Antibody Fv variants against the B5 domain of a phenylalanine-tRNA ligase

The starting design was an antibody Fv modelled against the B5 domain of the phenylalanine-tRNA ligase beta subunit from Chlamydia muridarum. All structures and binding outcomes here were computed, not measured.

Target: SDPLSLNIRPKTLKRLLDLSLSPSEIAEKLSPLGFQTIAEESSVRVEVPLYRHDIQEETDLVEEICRTTPFVQKTQKILP

Starting design: VH: EVQLVQSGAEVKKPGASVKVSCKASGYTFTYDTIHWVRQAPGQGLEWIGGIYAPNGVAFYRRKFQGRVTMTADTSTSTVYMELSSLRSEDTAVYYCARFGIIDDPDDDYWGQGTLVTVSS VL: DVQVTQSPSSLSASVGDRVTITCRSSQSLETFSKIYRLSWYLHKPGKAPQLLIYEASSRASGVPDRFSGSGSGTDFTLTISSLQPEDFATYYCQQRKKKIRTFGQGTKVEIK

Predicted starting complex, target first:
């Protein structure tokens, strides 16, 4: 019933995708996908549309950015 | 230091309800979902559901829908799981847990577990 | 719903043995980022489960180097390179796809 609200941080994108984006750039990438976004000083507050049952946590938003940003795919860590 | 501290053991009769609490300290419920997992004697781990505590949005495994309710009280940093219409098969240790990826290296935190015994 | 099946269900091994446990998902866990939502846990009676591996291959803090994870798509593996006495326990994989998390049925590792 109530929409889910999440935060996504530039630090998380840098760690997981090696992608340096400001909060406003993150908001620009998510808004066309149907998310309502508010860029804050060190994060973006994201309201998840009710029909996006697959978005439950910050890493799901990271995946959306990766999916829609060409040439961002990173080599999977391989342990010896 | 982040800790999840659960309420104490409960003994219940079939048909009753139980409500287990899970209090967080060392962080606020801002970005994370609190999950509930149980283990019955001789069985494996079983995920029950989770709740995004800041706004109280919960989601449950289908098996438990209709019998489980998760709630949050952000003023006390506490989440609750209530399981109704208890059966003997519900005897288990119930854990609250936080799964996820954040800036810190390993982000799982588990409560100490709450034994719920359902006996006639 | 996605199911995960572990193999074997139990095993007996000696200290120093290499132990391999597999987790197979009924649906692919592939992602664009190659960040797989697959974790490995160690669970001993009377204690909370302990995270060993997250994102399929990343070792959690404080976990010894003898533990490693690998895999992609539907097939994932936990390896213990040299089994120690403290390693006998039950091991679980956990996957997440959509909003649902699923544990495997567990693999009990017994010494000897």

Numbering is sequential along each chain. Binder residues carry VH or VL, and all others belong to the target.

VH Tyr31 and VH Tyr52 lay against the Ser5 to Asn7 strand, while CDR-H3 reached Arg9, Lys11 and Arg15. CDR-L1 sat on the helix carrying Glu63, and CDR-L3 formed salt bridges with Glu57 and Asp60. Each candidate was built on and compared with the template, meaning the best design so far.

1. VH Ile34→Met/VH Asp103→Glu changed a residue with no steady target contact and an aspartate paired with Arg9 and Lys11. With both changes, the binder was predicted to grip better, and it became the template. The methionine made no steady contact, the glutamate bridged only Arg9 while still touching Lys11, and VH Tyr52 left Leu6. These contacts did not explain the gain.

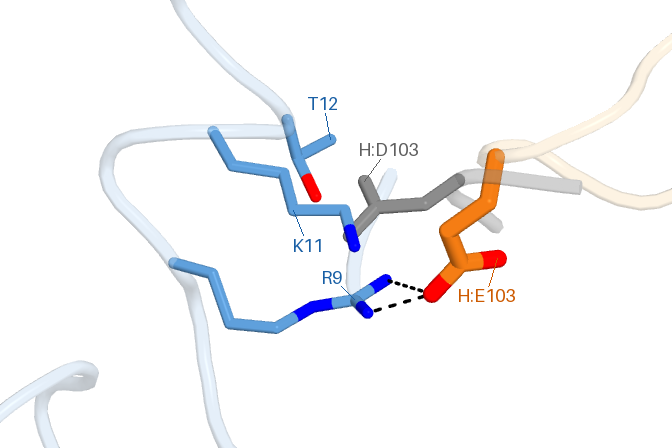
VH Asp103→Glu near Arg9, Lys11 and Thr12, with the old side chain gray, the new one orange and target residues blue. Only one of the repeated predictions is pictured each time, with dashes for its possible hydrogen bonds; the discussion ignores those that don't recur across predictions.

2. VH Ala53→Leu enlarged a CDR-H2 residue that had no lasting contact with the target. The predicted verdict was improved binding, making this the new template. Leucine gained no steady contact, but the pose shifted, suggesting an indirect effect on how the loop sat.

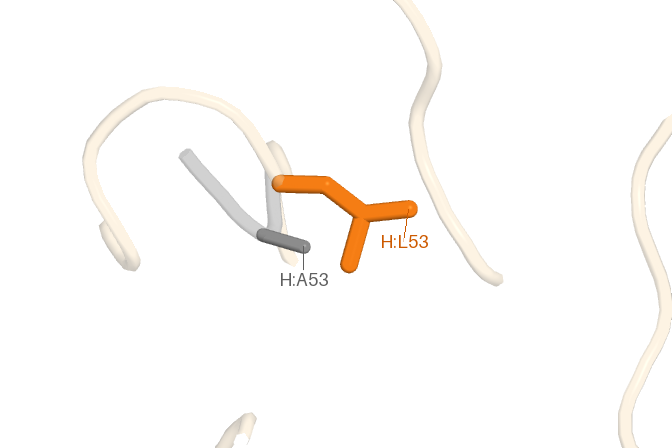
VH Ala53→Leu, with the old binder laid onto the new pose.

3. VL Ser33→Leu replaced a serine hydrogen-bonded to Glu63 through both backbone and side chain. Modelled binding strength seemed far lower than the template's. No reliable pose emerged, plausibly because leucine put a bulky hydrocarbon where a hydroxyl had served a carboxylate.

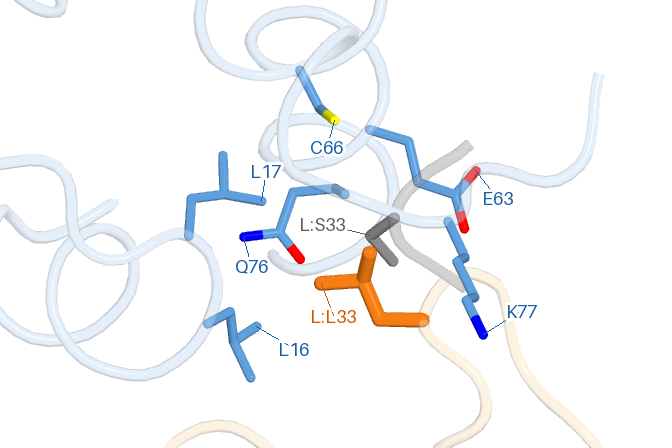
VL Ser33→Leu beside Leu16, Glu63 and Cys66.

4. VL Tyr54→Phe/VL Glu55→Met altered a framework tyrosine that grazed Arg15 and a CDR-L2 glutamate salt-bridged to it. With this pair, the predicted grip was worse. Methionine touched Leu16 instead, the pose moved, and CDR-H3 lost contacts with Arg15 and Glu58. Losing the charge pair may have mattered, though neither change was tried alone.

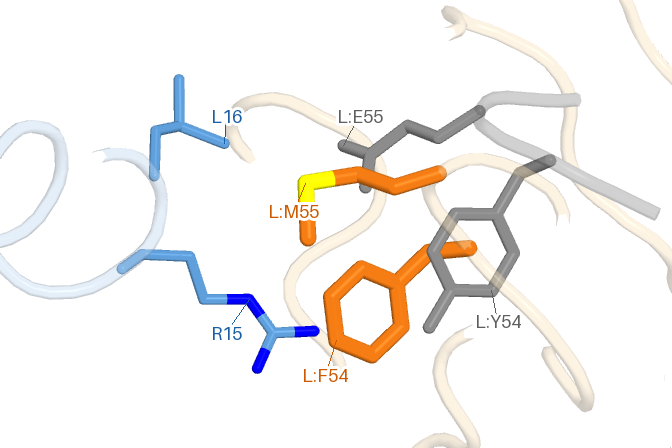
VL Tyr54→Phe/VL Glu55→Met with Arg15 and Leu16.

5. VH Glu103→Asp/VL Thr31→Pro shortened Arg9's acidic partner and replaced a threonine resting on Glu63. The computed verdict was greatly reduced binding, with no dependable placement. Aspartate had bridged Arg9 in the starting design, so proline straining CDR-L1 was the likelier, though unproven, cause.

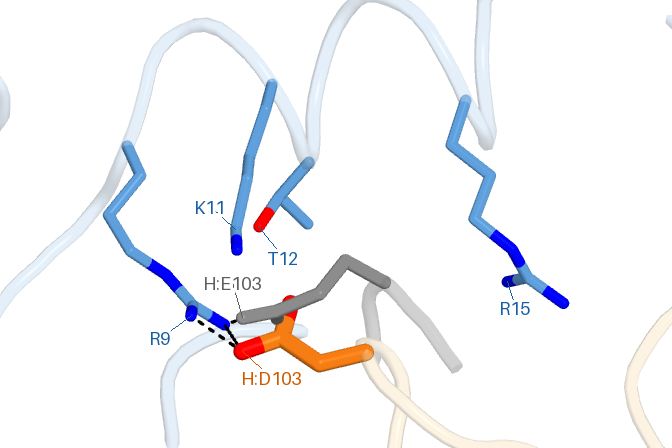
VH Glu103→Asp near Arg9, Lys11 and Arg15.

6. VH Pro105→Asn/VL Phe32→Gly removed a proline lying against Arg15 and a phenylalanine that covered Cys66 and Arg67 while its backbone bonded to Glu63. Predicted binding fell far below the template's. The pose was uncertain, but both changes could have cost packing and loosened their loops.

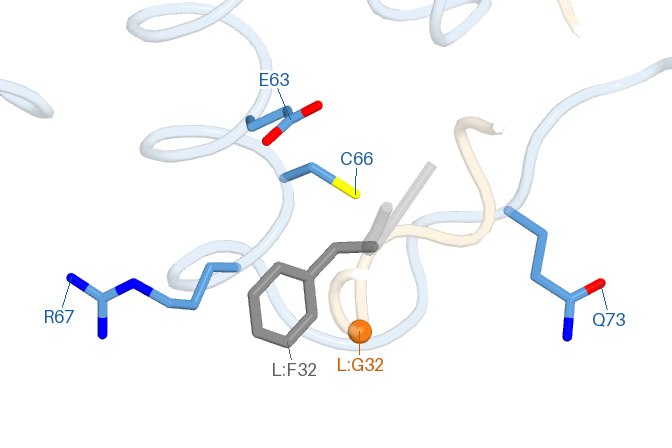
VL Phe32→Gly beside Glu63, Cys66 and Arg67.

7. VH Tyr52→Met exchanged a CDR-H2 ring that by then only brushed Asn7. With methionine, the binder was expected to grip far worse and could not be placed reliably. So light a contact did not explain the drop; perhaps the ring supported the loop's shape.

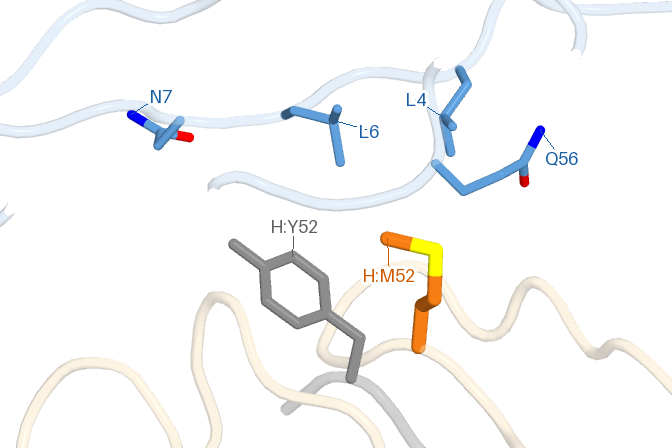
VH Tyr52→Met near Leu4, Leu6 and Asn7.

8. VH Tyr31→Phe/VL Ile35→Leu changed a tyrosine that touched Asn7 and Arg9 and hydrogen-bonded to Ser43, plus an isoleucine nestled against Leu16 and Leu79. The verdict was sharply reduced predicted binding, without a trustworthy pose. The missing hydroxyl, the altered branching or both may have spoiled the fit.

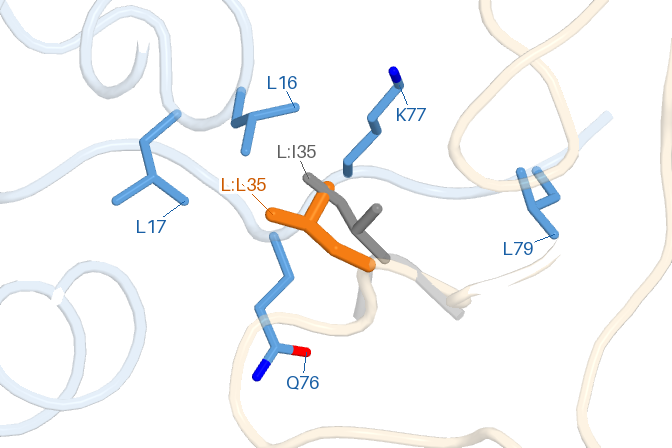
VL Ile35→Leu among Leu16, Leu17 and Leu79.

9. VL Phe32→Glu/VL Ile35→Lys put charges in place of the ring on Cys66 and Arg67 and the isoleucine on Leu16 and Leu79. Computed binding strength looked far lower than for the template. No clear pose resulted, possibly because charged groups are costly to bury where hydrophobic ones had packed.

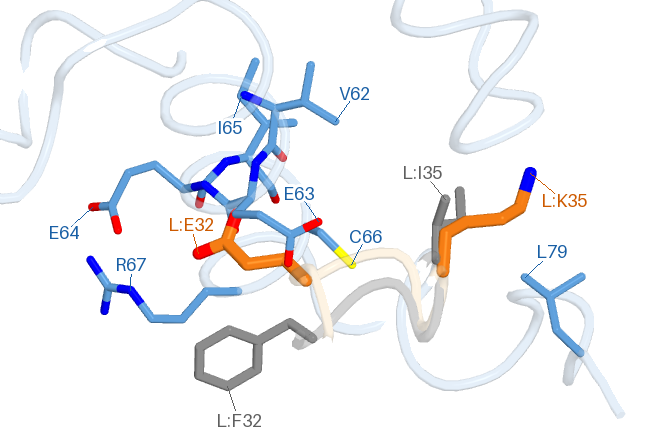
VL Phe32→Glu/VL Ile35→Lys laid onto the template's pose, near Glu63, Cys66, Arg67 and Leu79.

10. VH Ile102→Tyr/VL Phe32→Pro replaced a CDR-H3 isoleucine tucked among Thr12, Leu16, Glu58 and Thr59, and the phenylalanine whose backbone bonded to Glu63. With these, the modelled grip was much worse and the placement unresolved. Tyrosine may have crowded its site, and proline has no backbone NH to offer a carboxylate.

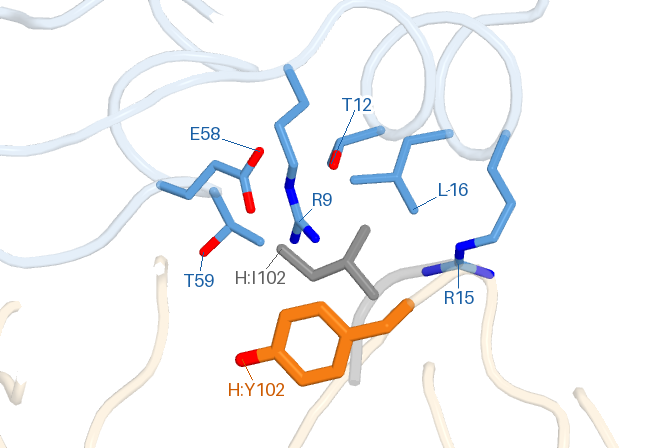
VH Ile102→Tyr among Thr12, Leu16, Glu58 and Thr59.

11. VL Phe32→Trp/VL Ser33→Lys enlarged both CDR-L1 residues hydrogen-bonded to Glu63. The predicted verdict was much weaker binding, and no credible pose appeared. Lysine could in principle pair with glutamate, so size and geometry may have outweighed charge.

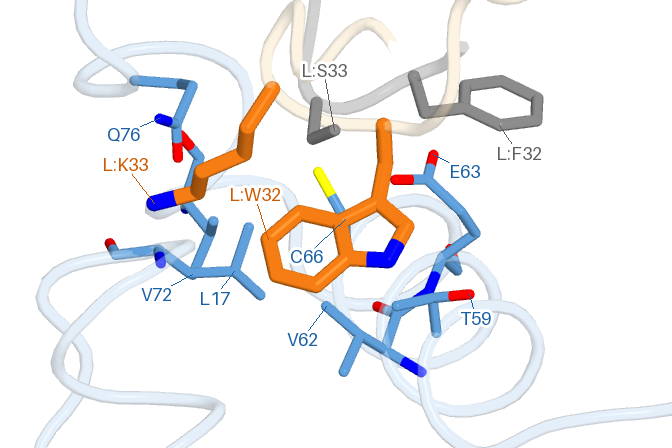
VL Phe32→Trp/VL Ser33→Lys laid onto the template's pose, near Val62, Glu63 and Cys66.

12. VL Lys98→Ser shortened a CDR-L3 lysine that bridged Asp60, touched Gln56 and bonded to the Asp54 backbone. Predicted binding strength seemed lower than the template's. Serine merely skimmed Gln56 and Glu57, presumably lacking the reach and charge for this acidic patch.

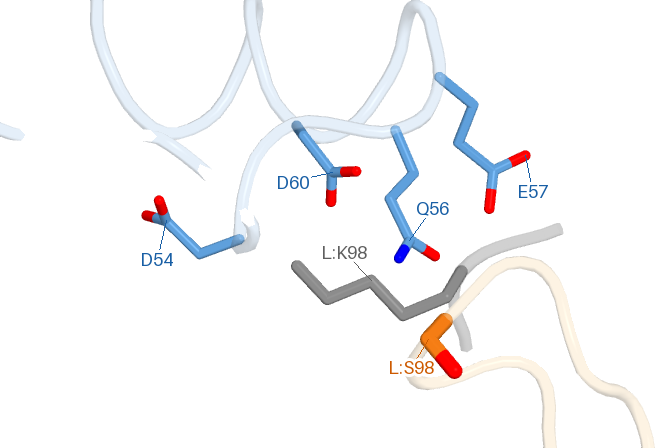
VL Lys98→Ser with Asp54, Gln56, Glu57 and Asp60.

13. VL Thr31→Lys swapped the threonine against Glu63 for a long, positive side chain. With lysine, the binder was computed to hold far less well, and its position was uncertain. As with the earlier proline, the loop may have needed threonine's compact shape or hydroxyl.

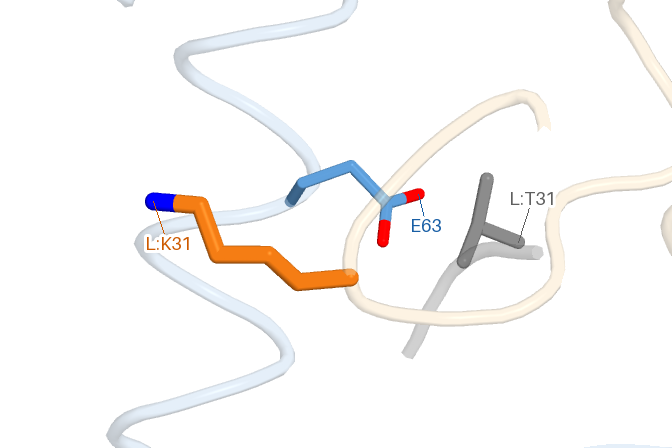
VL Thr31→Lys laid onto the template's pose, beside Glu63.

14. VH Ile102→Tyr/VL Lys98→Asn changed the isoleucine packed between Leu16 and Thr59 and the lysine paired with Asp60. The modelled verdict was a large loss of binding, with no reliable pose. Crowding and a lost salt bridge were both plausible, but the tyrosine was never tried alone.

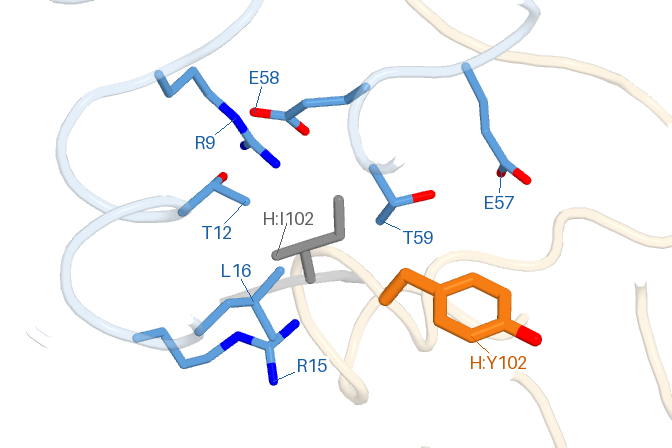
VH Ile102→Tyr near Thr12, Arg15, Leu16 and Thr59.

15. VL Arg96→Lys/VL Lys99→Arg exchanged two basic CDR-L3 residues, the first grazing Glu57 and the second resting on Gln56. Predicted binding strength was far higher than the template's, and this candidate took its place. VL Lys96 still grazed Glu57, while VL Arg99 added a hydrogen bond to Gln56 and VL Lys98 stopped packing there. Arginine's extra hydrogen-bond donors may have suited the glutamine, although neither change was isolated.

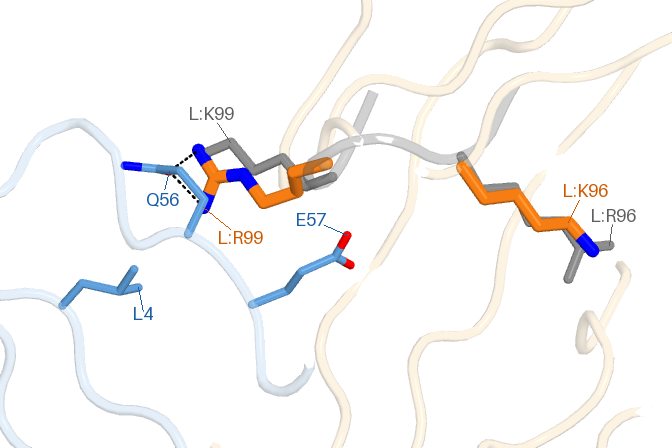
VL Arg96→Lys/VL Lys99→Arg with Leu4, Gln56 and Glu57.

16. VL Arg37→Lys altered a CDR-L1 arginine lying against Thr59. With this change, the predicted grip was worse. Lysine kept both the charge and that packing, so the contacts left the loss unexplained.

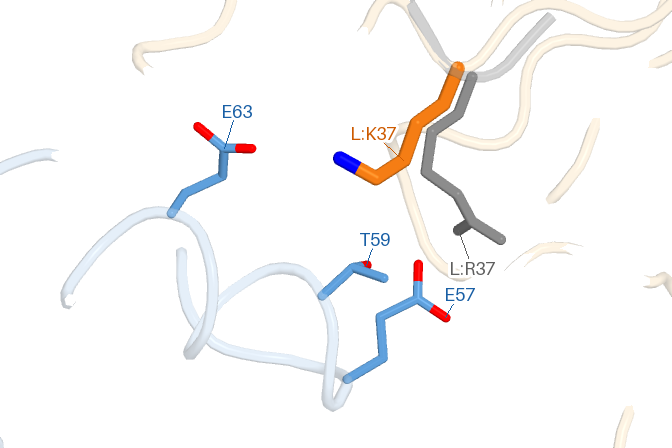
VL Arg37→Lys near Glu57, Thr59 and Glu63.

The best design was candidate 15, carrying VH Ile34→Met/VH Ala53→Leu/VH Asp103→Glu/VL Arg96→Lys/VL Lys99→Arg. It had a confidently modelled interface and was predicted to bind far better than the start.

Final design: VH: EVQLVQSGAEVKKPGASVKVSCKASGYTFTYDTMHWVRQAPGQGLEWIGGIYLPNGVAFYRRKFQGRVTMTADTSTSTVYMELSSLRSEDTAVYYCARFGIIEDPDDDYWGQGTLVTVSS VL: DVQVTQSPSSLSASVGDRVTITCRSSQSLETFSKIYRLSWYLHKPGKAPQLLIYEASSRASGVPDRFSGSGSGTDFTLTISSLQPEDFATYYCQQKKKRIRTFGQGTKVEIK

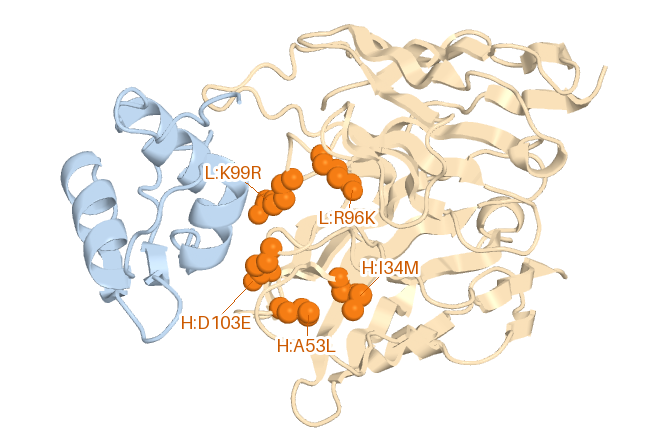
The final complex, with the target pale blue, the binder pale orange and side chains differing from the start as orange spheres.

On the helical face, the predictions favored small hydroxyl side chains at VL Thr31 and VL Ser33 beside Glu63, with the VL Phe32 ring over Cys66 and Arg67. Branched hydrophobic VL Ile35 and VH Ile102 covered Leu16, and VL Arg37 was preferred to lysine against Thr59. Along the strands, the favored design kept VH Tyr31 and VH Tyr52.

Around that core, the predictions favored complementary charge: acidic VH Glu103 and VL Glu55 for Arg9 and Arg15, and a basic CDR-L3 retaining VL Lys98, with VL Arg99 on Gln56 and VL Arg101 on Glu57. They disfavored candidates that removed charge partners or put bulk, new charge, proline or glycine into the tip of CDR-L1. Several of these preferences rested on paired changes, and even conservative swaps moved predicted binding a long way in either direction.